# Side-chain swaps in a minibinder for a MafI family immunity protein

The target is a MafI family immunity protein from Sphingobacterium, or possibly one domain of it.

Target sequence: MDFEEVNRILFFTKKENIIINTLKSLLSNALLLGVKMECKLIVEEYIKYNEFGLAFEHIVYELGENDIRITNEFYFDLKKIADLMEINEDEYRPMLLKLIS

Starting binder: MDLREVVREVADLRDRYPGFVADSDDFFDFDDFDLSGDPTVETARRLYRRFRRFKRPVIRALASNPSLKRRFYRRAFPLQYRLFRVIRALEAA

Every structure and binding outcome here comes from a model, and none is a measurement.

## The contact face of helix 3

Under Y73W/R85K, the interface is predicted to become neither stronger nor weaker. Both swaps sit on the binder's helix 3 and preserve the existing chemistry. W73 covers target Y61 and M95 as the tyrosine does, also reaching G64, while K85 inherits the salt bridge to target E45. The starting design remains the parent, the best design so far and the basis for the next mutant.

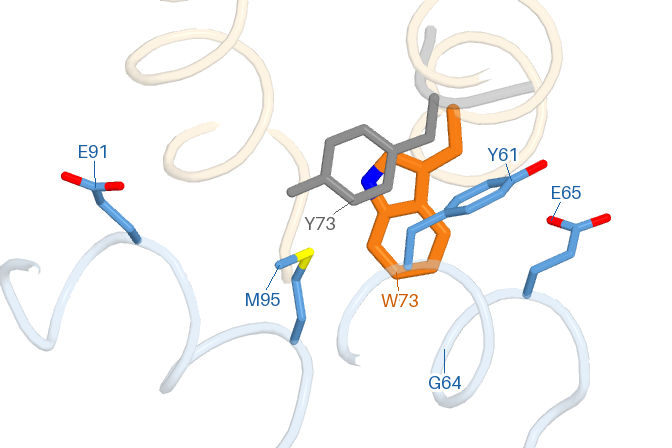
Y73W near target Y61, G64 and M95, with the old side chain gray, the new one orange and target residues blue. Dashes in these pictures mark polar contacts in a single prediction; a bond that most other predictions lack is treated as absent in the text.

F84I greatly weakens predicted binding. In the parent, F84 on helix 3 lies against target E45, Y46, Y49 and E51. The mutant cannot be placed reliably on the target, so its contacts are unknown. A compact, branched isoleucine probably cannot cover this tyrosine-lined patch as a flat ring does. F84 stays.

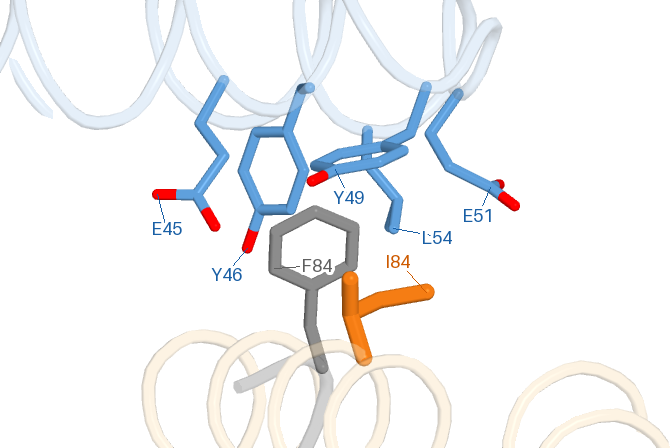
F84I with target E45, Y46, Y49, E51 and L54.

K69F/Y81H registers as a predicted affinity gain. Early in helix 3, K69 touches only target M95, whereas F69 spreads across E91, P94 and M95, plausibly a good nonpolar seat for a ring. H81 keeps the tyrosine's contacts with target I42 and Y46 but hydrogen-bonds to Y46 instead of E45. Either swap could be responsible, and both enter the new parent.

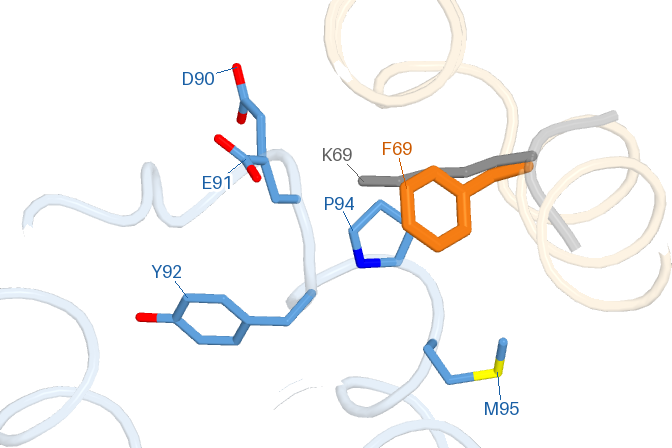
K69F near target E91, P94 and M95, with the old binder superimposed on the new pose.

## Charged positions along the interface

With R60E, modelled target engagement falls below the parent's. R60, on the binder's helix 2, rests against target N88 and E91, but the glutamate makes no lasting contact. Binder Y48 also loses its hydrogen bond to target E51. A negative charge probably suits this acidic neighborhood poorly, and the swap is dropped.

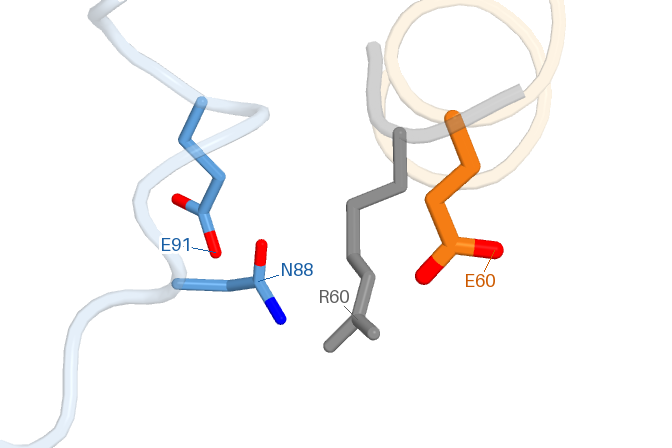
R60E beside target N88 and E91.

Under R70K, the modelled interface is about as strong as before. R70 on helix 3 leans on target M95, close to the like charge of target K98. Lysine keeps the M95 contact and no longer crowds K98, but that relief brings no evident benefit. The parent is unchanged.

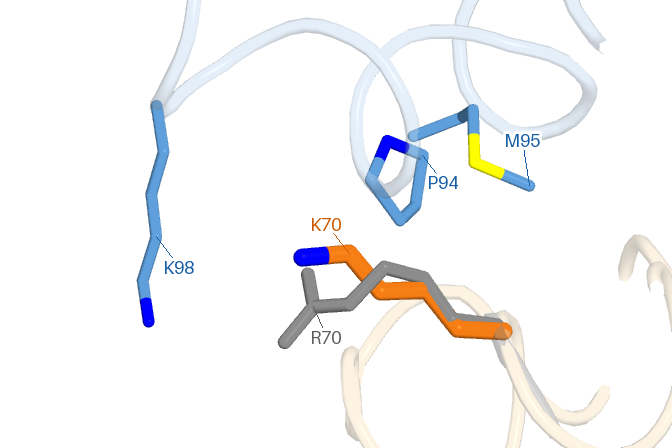
R70K with target P94, M95 and K98.

A63P/R74E sharply weakens computed binding. R74 on helix 3 forms a salt bridge with target E65 and a hydrogen bond to the backbone of target G64. E74 loses both and sets a negative charge beside E65. On helix 2, P63 gives up the alanine's contact with target D90, and proline may also distort the helix. Both are plausible causes, and neither swap is kept.

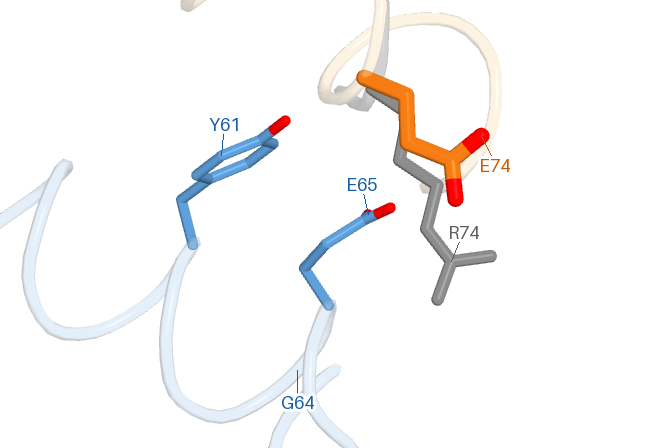
R74E facing target Y61, G64 and E65.

P78R/R85A comes out as neutral for predicted affinity. On helix 3, R78 replaces the proline's contact with target Y61 with a hydrogen bond to it and adds a salt bridge to target E65. Meanwhile, A85 surrenders the bridge to target E45. The changes may cancel, or both may matter little. The parent stands.

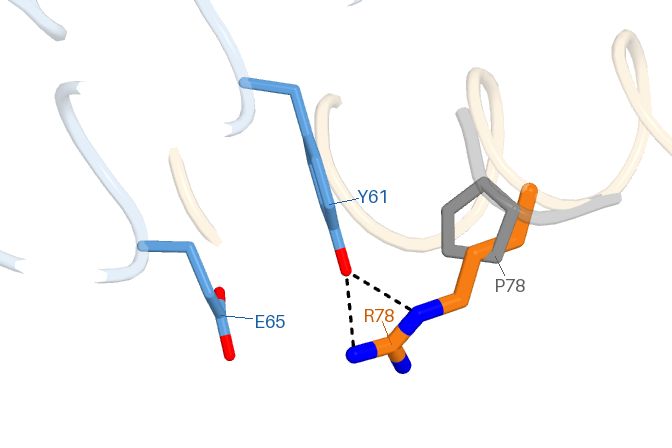
P78R beside target Y61 and E65.

## Opposite ends of helix 3

For F84H/R85K, predicted engagement is reduced relative to the parent. H84 touches target Y46, E51 and L54 but leaves E45 and Y49, and K85 fails to hold the salt bridge to E45. Earlier mutants tolerate lysine or alanine at binder position 85, so suspicion falls on the smaller, more polar ring at 84, although this pair does not isolate it. Both swaps are discarded.

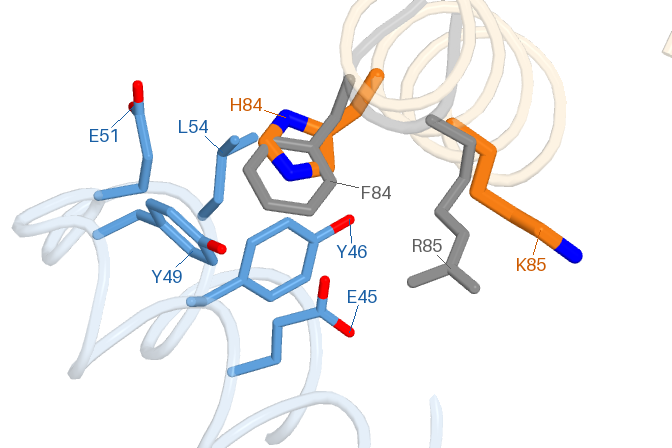
F84H/R85K with target E45, Y46, Y49, E51 and L54.

Under F69N/Y73L, the interface is expected to be neither stronger nor weaker. N69 only grazes target M95, giving up the ring's broad contact. L73 still meets target Y61 and M95 but cannot make the tyrosine's hydrogen bond to the backbone of target E57. Helix 2 finds new contacts with target D90, E91 and P94 while losing others, which may compensate. The parent keeps F69 and Y73.

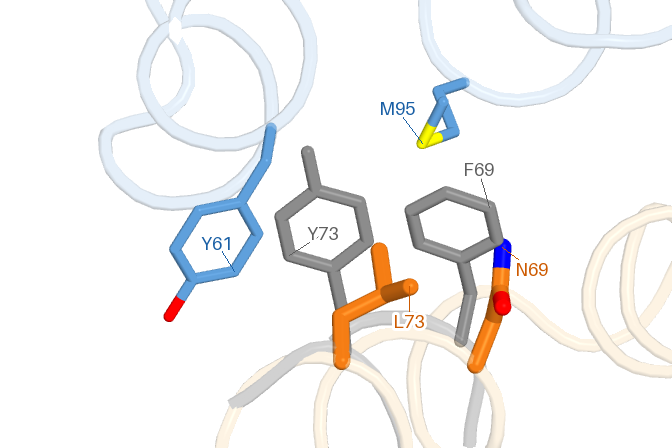
F69N/Y73L near target Y61 and M95, with the old binder overlaid on the new pose.

## Helix 2 and the target's glutamates

K55R strengthens predicted binding. Both lysine and arginine at this helix 2 position form a salt bridge with target E57, while binder R52 loses its own bridge to that residue. Arginine's broad guanidinium group may pair better with the carboxylate, though the contacts alone do not explain the gain. This mutant becomes the parent.

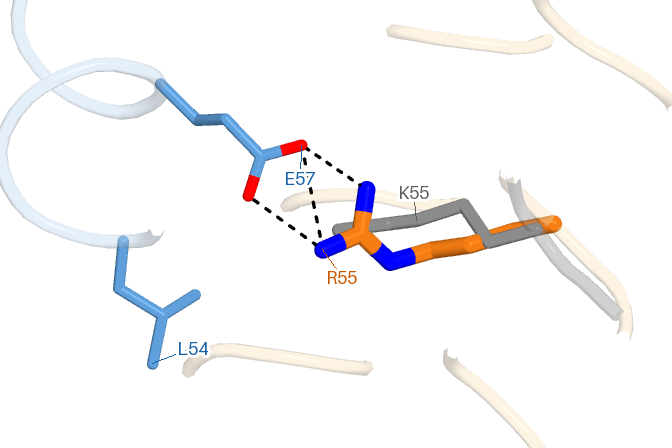
K55R with target L54 and E57.

R56H/Q80M registers as a predicted affinity loss. R56 on helix 2 forms a salt bridge with target E91, which the shorter, mostly uncharged histidine hardly reaches. On helix 3, M80 lies against target L54 just as the glutamine does. The lost bridge is the likelier cause, and neither swap is carried forward.

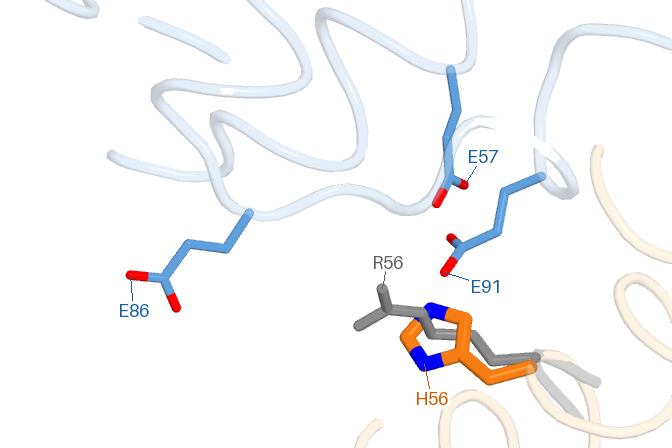
R56H with target E57, E86 and E91.

## Helix 3 and its junction with helix 2

With F69Y/F84I, computed engagement drops far below the parent's. The binder shifts on the target, leaving Y69 in contact with only target M95 and I84 with only target Y46. Binder Y48 also slips off target E51 and L54. F84I is very damaging alone in the starting design, so this mutant says little about tyrosine at 69. The parent is retained.

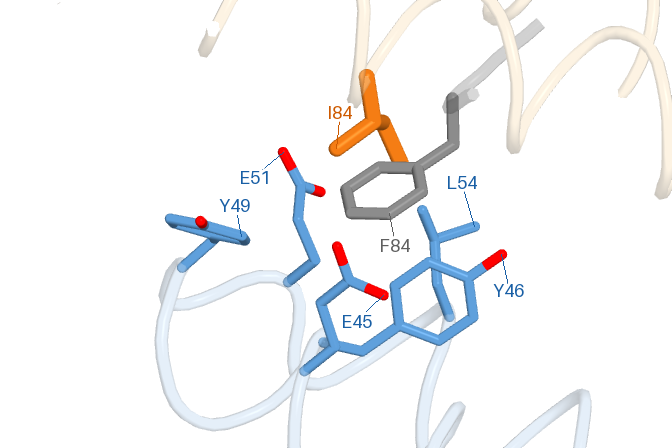
F84I among target E45, Y46, Y49, E51 and L54.

Under F69G, the interface is predicted to become much weaker. Glycine removes the binder's contact with target E91, P94 and M95 at this position, and binder Y73 and H81 lose their hydrogen bonds to the target. Since asparagine is tolerated here alongside Y73L, the missing ring may not be the whole explanation: flexible glycine could also loosen helix 3. F69 stays.

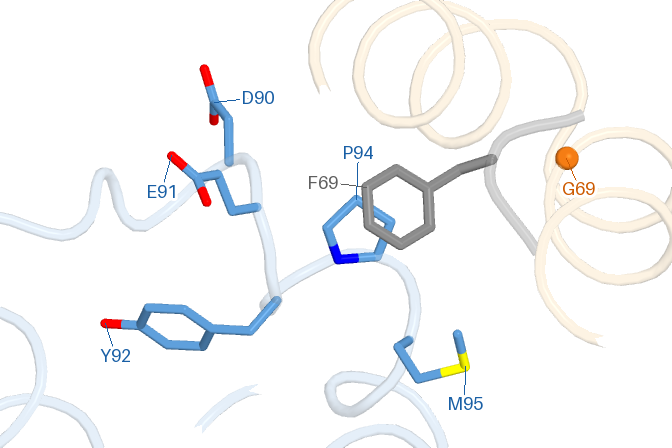
F69G beside target E91, P94 and M95.

R60E/A63V severely weakens modelled binding. On helix 2, V63 keeps the contact with target D90 and adds P94. E60, however, loses the arginine's contact with target N88 and its salt bridge to E91, and binder R56 lets go of E91 too. R60E is harmful alone in an earlier parent, so valine's share is uncertain. The pair is dropped.

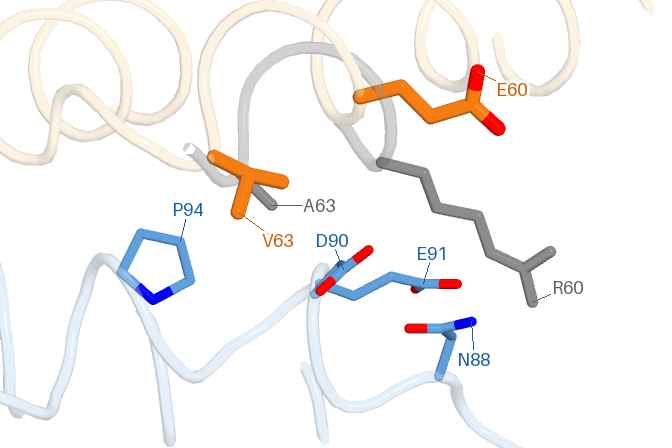
R60E/A63V with target N88, D90, E91 and P94.

S67D makes little difference to predicted affinity. Neither serine nor aspartate at this position, near the start of the binder's helix 3, makes a persistent contact with the target. The added negative charge is probably too far away to matter, and the parent is unchanged.

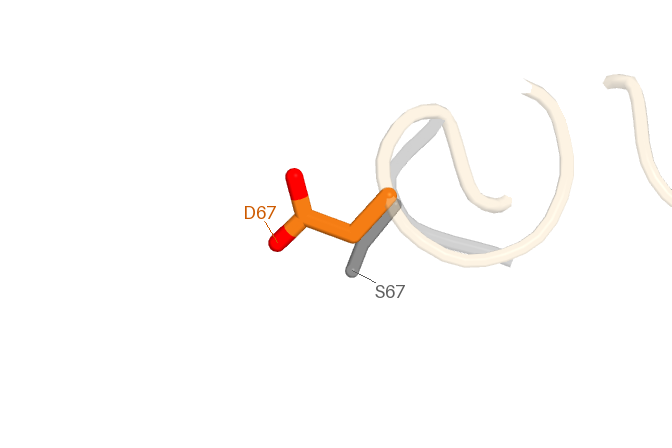
S67D, with no target residue close enough to draw.

## Aromatic positions on helices 2 and 3

For H81F/R88I, predicted engagement is greatly reduced relative to the parent. Late in helix 3, F81 touches target I42 and Y46 but cannot make the histidine's hydrogen bond to Y46. I88 still meets target Y49, without the arginine's charge. The site may prefer polar groups, though the loss cannot be assigned to either swap. Neither is kept.

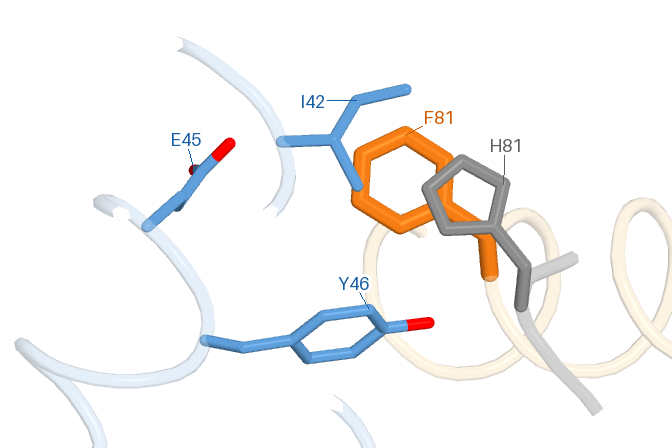
H81F with target I42, E45 and Y46.

Under Y48W, the computed interface becomes weaker. Y48 on helix 2 rests against target E51 and L54 and hydrogen-bonds to E51. Tryptophan keeps only the L54 contact, and binder R56 and R60 disengage from target E91. The tyrosine hydroxyl seems more useful here than a larger ring, so Y48 stays.

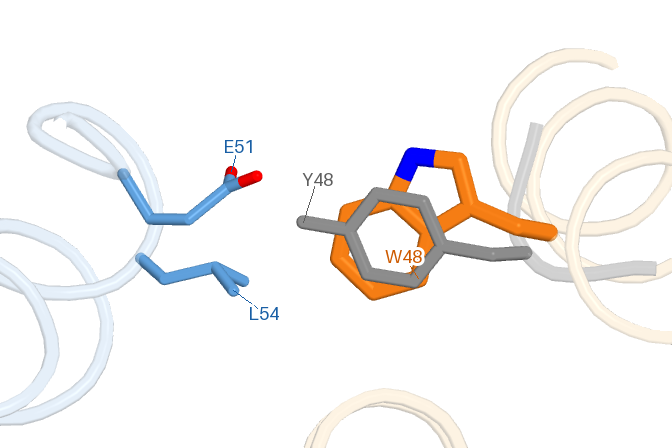
Y48W beside target E51 and L54.

R70H/F77V strengthens predicted binding. On helix 3, H70 keeps the contact with target M95, trades a hydrogen bond to the backbone of target P94 for one to E65, and removes the like-charge pairing with target K98. V77 retains target E57 and Y61 but leaves L54 and H58, while binder Y73 gains contacts with target E57 and V60. The smaller valine may let the helix settle differently, and since R70K is neutral, relief from K98 alone is an unlikely explanation. Neither swap can take sole credit, and both are kept.

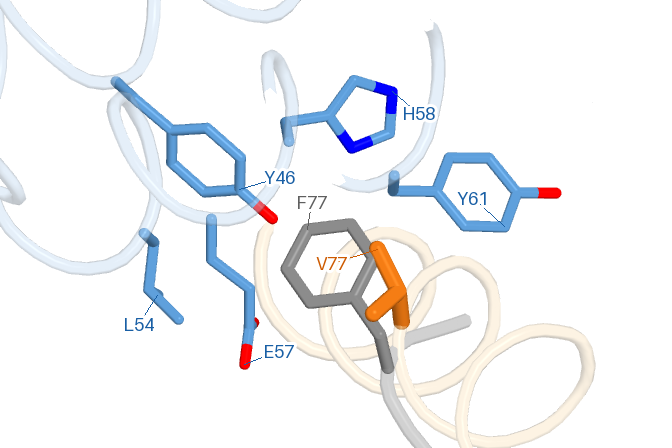
F77V with target L54, E57, H58 and Y61.

## What the target wants from a binder

The best design carries K55R/K69F/R70H/F77V/Y81H. It is predicted to bind far better than the starting design, with a confidently modelled interface.

Final binder: MDLREVVREVADLRDRYPGFVADSDDFFDFDDFDLSGDPTVETARRLYRRFRRFRRPVIRALASNPSLFHRFYRRAVPLQHRLFRVIRALEAA

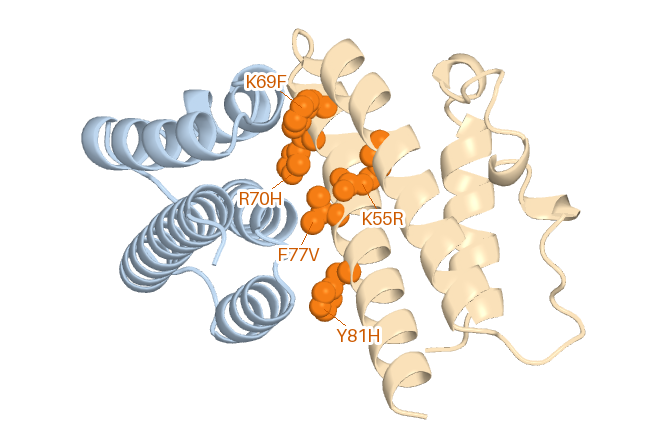
The whole final complex, with the target pale blue, the binder pale orange and the side chains that differ from the start as orange spheres.

The predictions favor ring-shaped side chains spaced along the binder's helices: F84 against target Y46 and Y49, and Y48 hydrogen-bonded to target E51. Binder F69 suits target P94 and M95, though it is not indispensable. Position 73 accepts tyrosine, tryptophan or leucine against target Y61 and M95 in the combinations tried. Histidines at binder positions 70 and 81 and valine at 77 belong to the best design, but each arrives with a partner swap.

Facing the target's acidic residues, the predictions favor arginine: most clearly at binder position 55 for target E57, and probably at 56 and 60 near target E91 and at 74 for target E65. Positions 67 and 85 appear more forgiving.

They disfavor glutamate at binder position 60, isoleucine at 84, tryptophan at 48 and glycine at 69. With less certainty, because they appear only in pairs, the swaps to avoid also include A63P, R74E, R56H, F84H and the combination H81F/R88I.